Minibinder variants against a Haloferax DUF4397 domain-containing protein

The starting design is a 64-residue minibinder that lays its β-strands against a DUF4397 domain-containing protein from Haloferax. All structures and binding outcomes here are computed predictions, not measurements.

Target sequence, possibly one domain of the protein: MLKSLGATGLLLAGGVTTAAARPGGVAAGDARFRVGHFSPDAPPVDVYVNGDPFPGLQGVPFGVLSDYFTVPAGTYQVEVTPAGDPSTVVIDASVTLRRNRDYTVAATDVLDDITPVVLTDTNRPAPYGKARVRVAHFSPDAPEVDIVVKDGPTLFSGLAFGDVSHYETVPAGTYDLQVVLSSDESVVLDLPGTTLEGGRTYSVFAIGFALGGSPGFSVLPVVDAVSPARERPSNGNPSNGNVCRVR

Starting design: MKIKFNAPPGYFSILVNGVFQDRYIRLTEMVEKIDEDGNIYYVFRYEDVETGEILEYEWYPRKR

Backbone model:
């Protein structure tokens, strides 16, 4: 089973198997959204849309990002609860998804201040030979950080908690990146051998607790959607940070 | 204490043993545990529907 077959609840009955996939495919003018659980001390959560459990978004643990779901454009009432506890609503928000746009809907901040953030994702390929990158600082206890190339230029500077950068275009390539404190350039995280592929658009999420808490600080680079002329393929290339253990 | 779930699976990008992987997982149970310092924590167990592998997520609730 590949990501493109995702078997998400947004693919209609019959799923995305090659023999059964037909309904609920990508239609021009629909919206797409994906969900990120980036609230580091929250339990796994269930997502409700217009009062109904949203298939494929039940039991979502911290540090993961779902595949995109395709839905009609419109306004949705979104409720988020601890998994299995529908009486405790930690997020209750109205989210408007416009036609022909892609969104990341993220639960952010510590549980006591848990905050939904809606990002508009770029759905066009990056220019030839270039990668397009944005950074979202969702680490609640991290101070202001820069993203730098080790022994090289600064790619993003001055990102405080809650900041989401503009998309920037950088040459495609493999970089030895570092997350450093803006104040004194001390290294918070080394990211050696990071490959940014040409034609790809990335969102990079800084998540977790930077100052010794659990789950710890991590950086999650993900590929944003790429829109074909009239259809958007599912794209699951990006990596995601998670504290799950194999037993 | 153990709670069972009958959640449908979801497709997520997760970090497993230091490697980012795309997995089709469902939450199956939560087990309450006590660590060696006496703190209560919870283990959420997921089944990877494609491989049958069991994945665990540990959660420590904040003080109330």
């Amino acid at each position: 089973m590949l990501k493109s077959l995702g078997a998400t609840g947004l693919l209609l009955a019959g799923g995305v198997t090659t023999a059964a996939a037909r309904p609920g495919g990508v239609a021009a003018g629909d919206a797409r959204f994906r969900v990120g659980h980036f609230s580091p001390d929250a339990p796994p959560v269930d997502v409700y849309v217009n009062g109904d459990p949203f298939p494929g978004l039940q039991g979502v643990p911290f540090g993961v990002l779902s595949d995109y779901f395709t839905v009609p454009a419109g306004t949705y009432q979104v409720e988020v609860t601890p998994a299995g506890d529908p009486s405790t609503v930690v997020i209750d928000a109205s989210v408007t998804l416009r036609r022909n746009r892609d969104y990341t809907v993220a639960a952010t901040d510590v549980l006591d201040d848990i905050t939904p953030v809606v990002l508009t994702d770029t759905n066009r390929p990056a220019p030839y030979g270039k990668a397009r990158v944005r950074v979202a600082h969702f680490s609640p206890d991290a101070p202001e950080v820069d993203i730098v190339v080790k022994d090289g230029p600064t790619l993003f500077s001055g990102l405080a908690f809650g900041d989401v950068s503009h998309y920037e275009t950088v040459p495609a390539g493999t970089y030895d990146l570092q997350v450093v404190l803006s104040s004194d350039e001390s290294v918070v995280l080394d990211l050696p051998g990071t490959t940014l592929e040409g034609g790809r658009t990335y969102s990079v999420f800084a998540i977790g607790f930077a100052l010794g808490g659990s789950p710890g600080f991590s950086v999650l680079p993900v590929v944003d959607a790429v829109s074909p002329a009239r259809e958007r393929p599912s794209n699951g290339n990006p990596s995601n940070g998670n504290v799950c253990r194999v037993r | 204490m153990k709670i069972k779930f009958n959640a449908p699976p979801g497709y997520f990008s997760i970090l497993v043993n230091g490697v980012f992987q795309d997995r089709y997982i469902r939450l199956t149970e939560m087990v309450e545990k006590i660590d060696e310092d006496g703190n209560i924590y919870y283990v959420f167990r997921y089944e990877d529907v494609e491989t049958g592998e069991i994945l665990e997520y540990e959660w420590y609730p904040r003080k109330r």

Binder strand 2 pairs with the target, backbone to backbone: Y11 hydrogen-bonds to target D67, and S13 to target L65. Binder F12 covers target V60, V64 and S66, while binder I14 and F20 meet target V64 and L220, respectively. On strands 4 and 5, binder F44, Y46, Y57 and W59 lie against the target loops spanning D41 to P44 and G59 to F62. Binder F5 rests on target A83 and G84, and binder R62 forms a salt bridge with target D41. Every change is to the binder, and each variant is compared with the parent sequence, the best design so far.

1. Carrying P9V and F20Y, the binder is predicted to be weaker than the parent sequence. Valine at loop position 9 grazes target G56 as proline does, and tyrosine on strand 3 keeps the contact of phenylalanine with target L220. The binder shifts, but these similar contacts do not explain the loss. Neither change is kept.

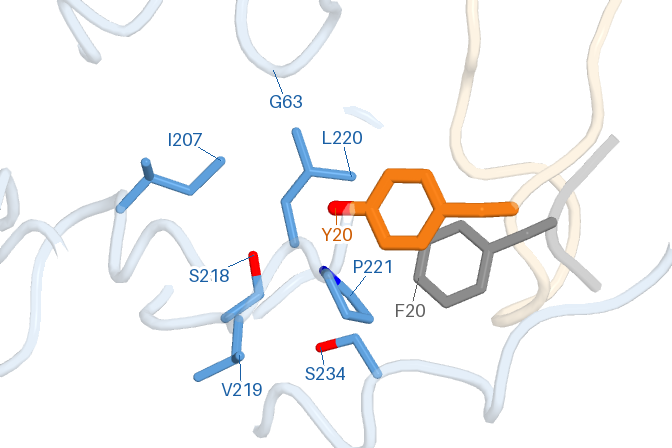
Binder F20Y near target V219, L220 and P221, with the old side chain gray, the new one orange and target residues blue. Here and below, any dashes link polar atoms that lie close in one sampled model; the text follows the consensus of the predictions, so the two can differ.

2. Flag on S13I: predicted affinity is about the same. The strand 2 hydrogen bond to target L65 survives, as it needs only the backbone. Isoleucine adds a nonpolar contact with target V222, and in the shifted pose binder F12 reaches target L57. The extra packing brings no clear benefit, so S13 stays.

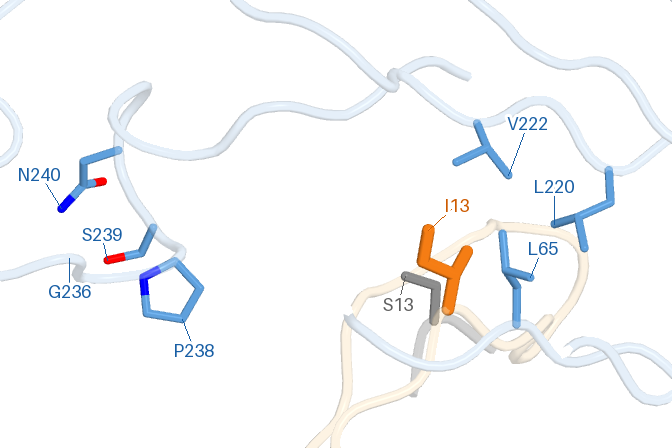
Binder S13I with target L65, L220 and V222.

3. The P9D, D22L variant is predicted to bind far less strongly. In the parent sequence, P9 only brushes target G56, and D22 on strand 3 only brushes target P238. The variant cannot be placed reliably, so its contacts are unknown. Losing a loop-stiffening proline or relocating a negative charge might be responsible. Both changes are dropped.

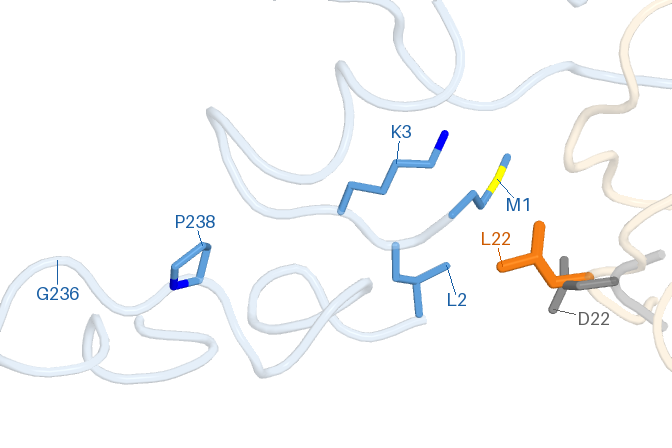
Binder D22L with target K3, G236 and P238.

4. With Y11K, the binder is expected to be stronger than the parent sequence. On strand 2, lysine keeps both the backbone hydrogen bond and the packing with target D67, but gives up tyrosine's contact with target K3. A positive side chain plausibly suits the nearby aspartate, although no salt bridge appears between them. The pose also moves: binder F20 meets target R232 and hydrogen-bonds to it through the backbone, and binder E56 forms a salt bridge with target R245. This variant becomes the parent sequence.

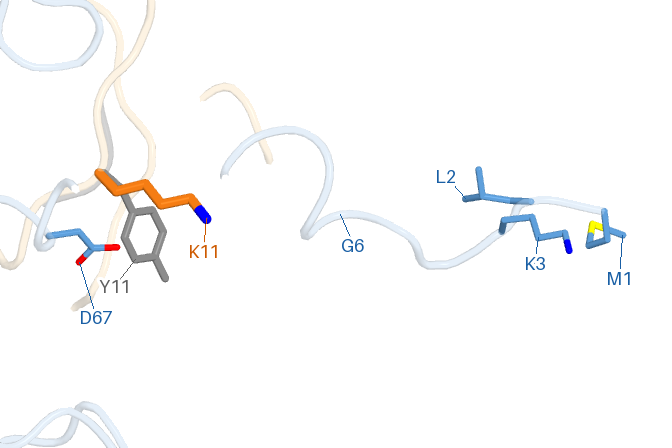
Binder Y11K with target K3 and D67.

5. Flag on P8S, P9Y, L15K and D22N: a large predicted affinity loss. In the parent sequence, P8 rests on target P55, P9 skims target G56, L15 lightly meets the target's C-terminal stretch, and D22 forms a salt bridge with target R232. No trustworthy arrangement emerges for the variant. Neutral asparagine cannot keep that charge pair, and removing two prolines may loosen the loop, but the effects cannot be separated. None of the changes is kept.

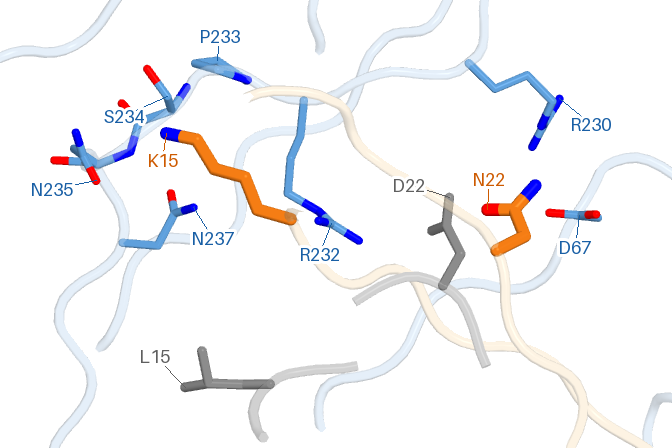
Binder L15K and D22N, overlaid on the parent pose, with target R232 and N237.

6. The R62F variant probably binds about as strongly, by prediction. The loop arginine lies against target D41, whereas phenylalanine finds no lasting partner. The salt bridge from binder E56 to target R245 also disappears, suggesting that neither contact contributes much in this pose. R62 is retained.

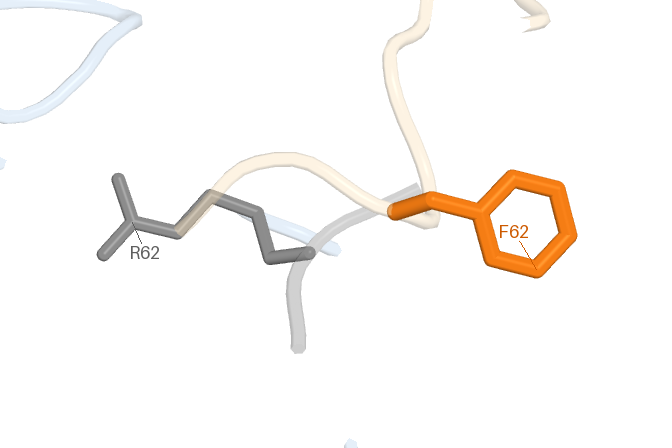
Binder R62F, with the old binder overlaid on the new pose and no target residue near enough to draw.

7. Carrying F5D, F12R, Q21I and R62A, the binder is predicted to be far weaker. In the parent sequence, F5 contacts target A83, F12 covers target V60, V64 and S66, the Q21 backbone bonds to target R232, and R62 meets target D41. The variant has no dependable placement. Putting charges where aromatic rings meet largely nonpolar surface is a likely cause, though no change is isolated. The parent sequence stands.

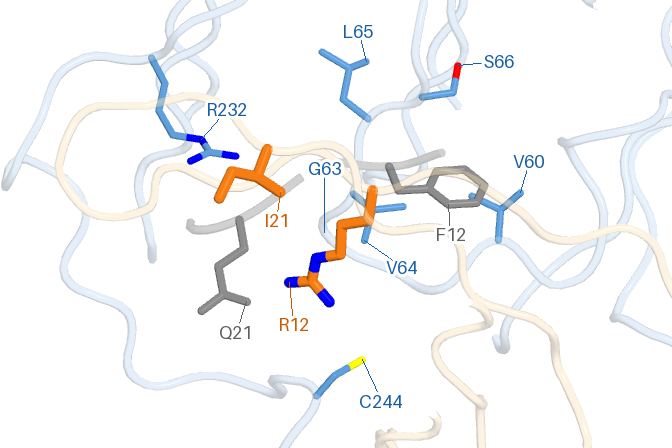
Binder F12R and Q21I, overlaid on the parent pose, with target V60, V64, S66 and R232.

8. Flag on I14M, L15T, F20P and L55E: a predicted affinity gain. On strand 2, methionine keeps the contact with target V64, and threonine trades leucine's glancing contacts for a hydrogen bond to the backbone of target V219. Proline on strand 3 holds target P221 but releases target L220 and R232. Glutamate on strand 5 lacks leucine's contact with target V246, and binder I54 and E56 lose their bonds to target R247 and R245. As the pose shifts, binder F12 gains target L65. A better fit along the target's strands may outweigh the lost C-terminal contacts, but the credit belongs to the set. All four changes enter the parent sequence.

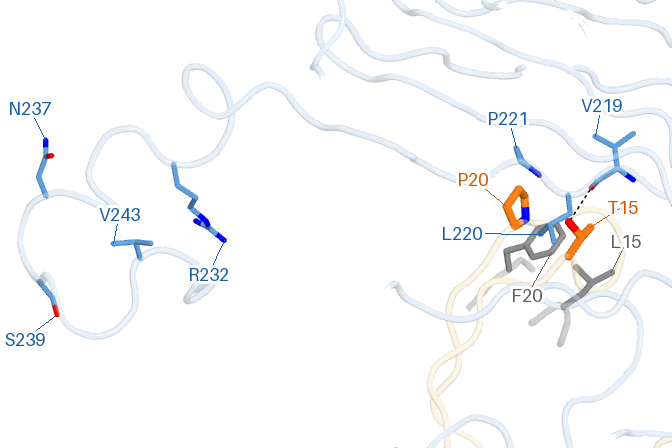
Binder L15T and F20P with target V219, L220, P221 and R232.

9. The T15P variant is expected to bind less strongly. The hydrogen bond to target V219 goes, and proline only skims target G63 and L220. A new bond from binder Y57 to the backbone of target A42 does not compensate. Proline has neither a hydroxyl nor a backbone NH, and its ring probably fits strand 2 poorly. T15 stays.

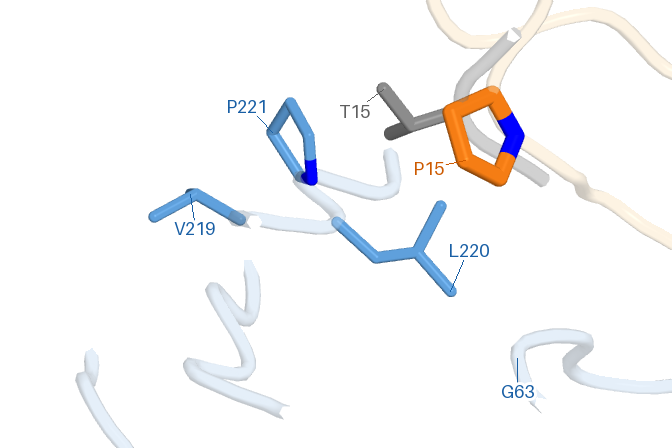
Binder T15P with target G63, V219 and L220.

10. Carrying F5Y and P9M, the binder is modelled as weaker than the parent sequence. Phenylalanine on strand 1 sits against target A83, whereas tyrosine only grazes target A83 and G84. Position 9 still brushes target G56, but binder A7 and P8 lose target Q58 and P55. Binder K11 gains a salt bridge with target D67, and binder I25 reaches target P61. Looser packing around strand 1 and its loop may outweigh these additions, and either change could cause it. Neither is kept.

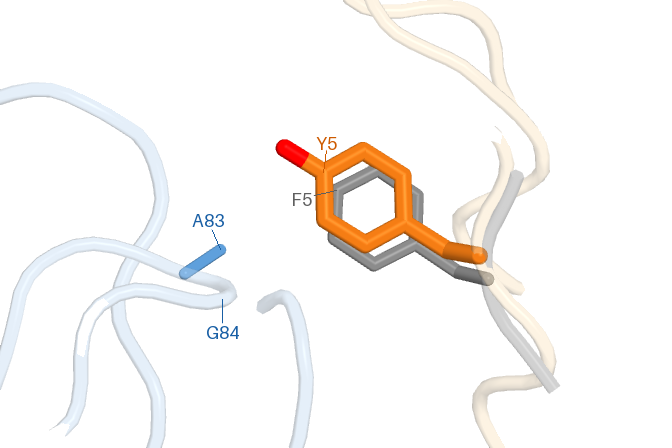
Binder F5Y with target A83 and G84.

11. Flag on F44W and Y57W: a possible no-op for computed affinity. On strand 4, the larger ring at position 44 keeps target P44 and adds target P43 and A83. On strand 5, position 57 moves from packing against target P44 and F62 to lying on target P61 and hydrogen-bonding to the target F62 backbone. The rearranged aromatic contacts give no net advantage, and the parent sequence is unchanged.

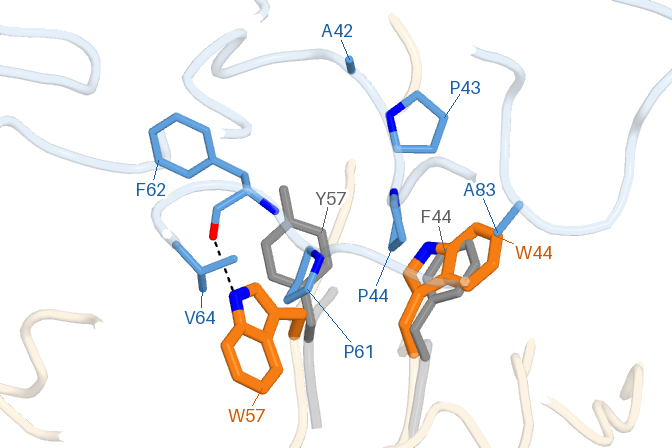
Binder F44W and Y57W with target P43, P44, P61, F62 and A83.

12. The S13N, W59Y variant is predicted to bind less strongly. Asparagine preserves the backbone pairing with target L65 and adds contact with target V222. Tyrosine, like tryptophan, bonds to the backbone of target D41 and covers target A42 and P43, and it also leans on that aspartate. Elsewhere, binder R62 loses a salt bridge with target D112. The local contacts do not account for the decline, and both changes are dropped.

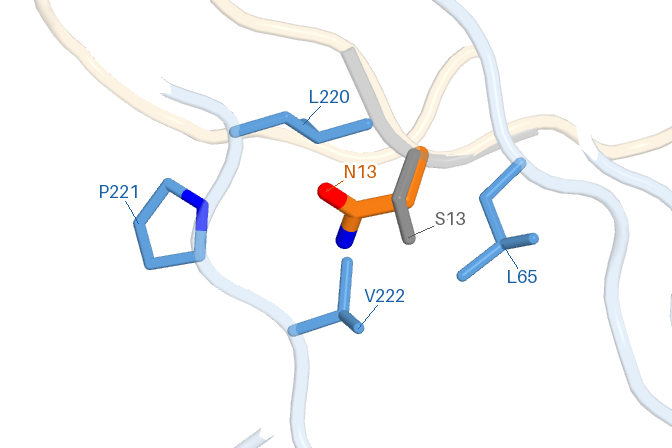
Binder S13N with target L65 and V222.

13. Carrying T15L and W59F, the binder is computed to be about as strong as the parent sequence. Leucine replaces the hydrogen bond to target V219 with packing against target L220. Phenylalanine still covers target A42 and P43 but cannot donate the bond to target D41. Both hydrogen bonds therefore seem dispensable when nonpolar contact is available. T15 and W59 remain.

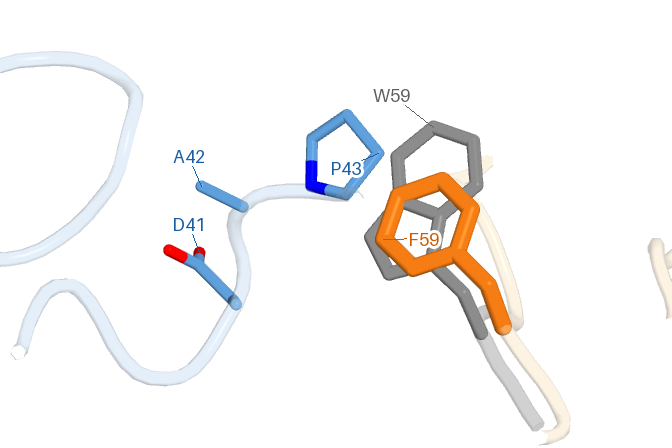
Binder W59F with target D41, A42 and P43.

14. Flag on M14L: little or no difference in predicted affinity. Leucine sits against target V64 just as methionine does, suggesting that either medium-sized nonpolar side chain serves this strand 2 position. The parent sequence keeps M14.

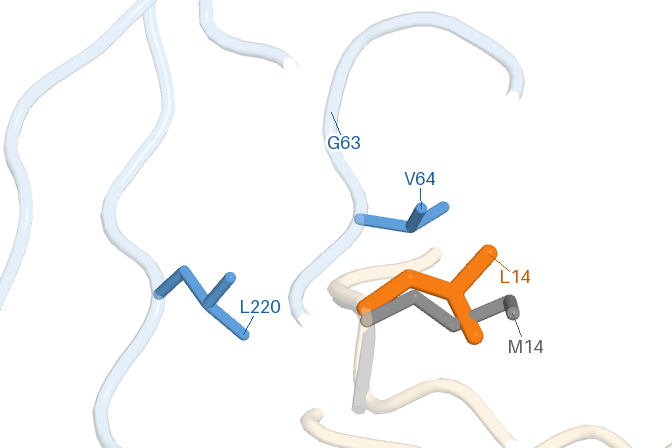
Binder M14L with target G63, V64 and L220.

15. The E55L, Y57W variant is predicted to bind more strongly. Position 55 returns to leucine, and neither residue there holds a stable contact with the target. Tryptophan again exchanges packing against target P44 and F62 for contact with target P61 and a hydrogen bond to the target F62 backbone. The same contacts bring no gain alongside F44W in variant 11, so tryptophan alone cannot be credited. Leucine may stabilize strand 5, or F44W may offset a benefit in that earlier pairing. Both changes join the parent sequence.

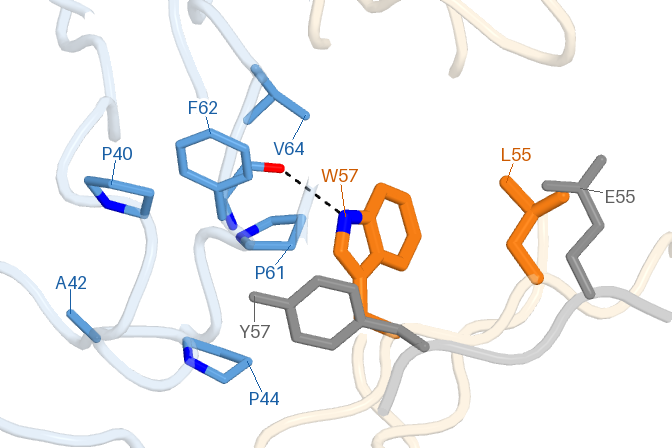
Binder E55L and Y57W with target P44, P61 and F62.

16. Carrying K11Q, E47R, V49K and E50R, the binder is expected to be far weaker. In the parent sequence, K11 pairs with target D67, while E47 on strand 4 and the loop residues V49 and E50 have no persistent target partner. The variant's position on the target is too uncertain to read. Losing the lysine may matter, as may the strong shift toward positive charge away from the interface. None of these changes is kept.

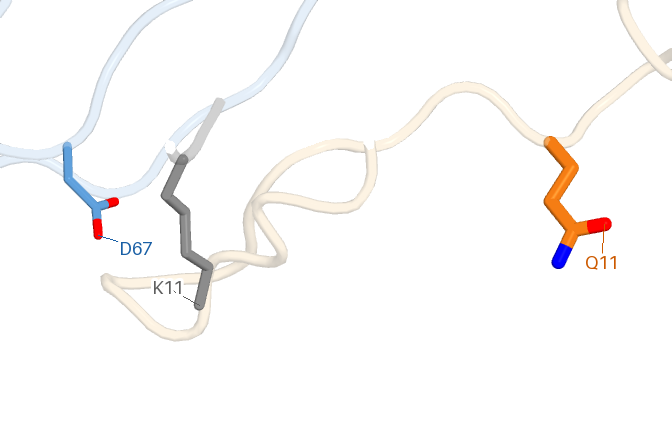
Binder K11Q, overlaid on the parent pose, with target D67.

The best design overall is variant 15, which differs from the start by Y11K, I14M, L15T, F20P and Y57W. It is predicted to bind far better than the starting design, with a confidently modelled interface.

Final design: MKIKFNAPPGKFSMTVNGVPQDRYIRLTEMVEKIDEDGNIYYVFRYEDVETGEILEWEWYPRKR

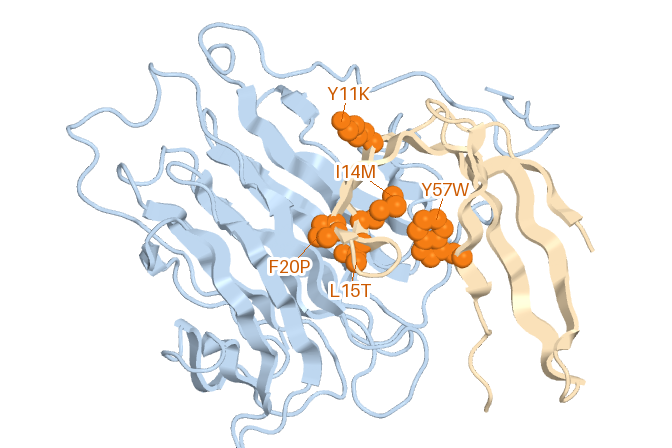
The final complex, with the target pale blue, the binder pale orange and side chains that differ from the start as orange spheres.

The predictions favor a binder whose strand 2 backbone pairs with target L65 and D67. Along that strand, they prefer lysine over tyrosine at 11, retain phenylalanine at 12 against target V60 and V64, and accept serine or isoleucine at 13 and methionine or leucine at 14. Position 15 can hydrogen-bond to target V219 with threonine or pack against target L220 with leucine. Proline at 20, against target P221, belongs to a favored combination.

Aromatic side chains at binder 44, 46, 57 and 59 carry the other main patch, over the target's proline-bearing loops. Binder W57 is favored together with L55, although larger rings do not automatically help. The clearest thing to avoid is proline at binder 15. On the evidence of combined changes only, the predictions also disfavor replacing binder P9 or F5, putting a charge at 12, pairing N13 with Y59, and making positions 47, 49 and 50 positive while removing K11.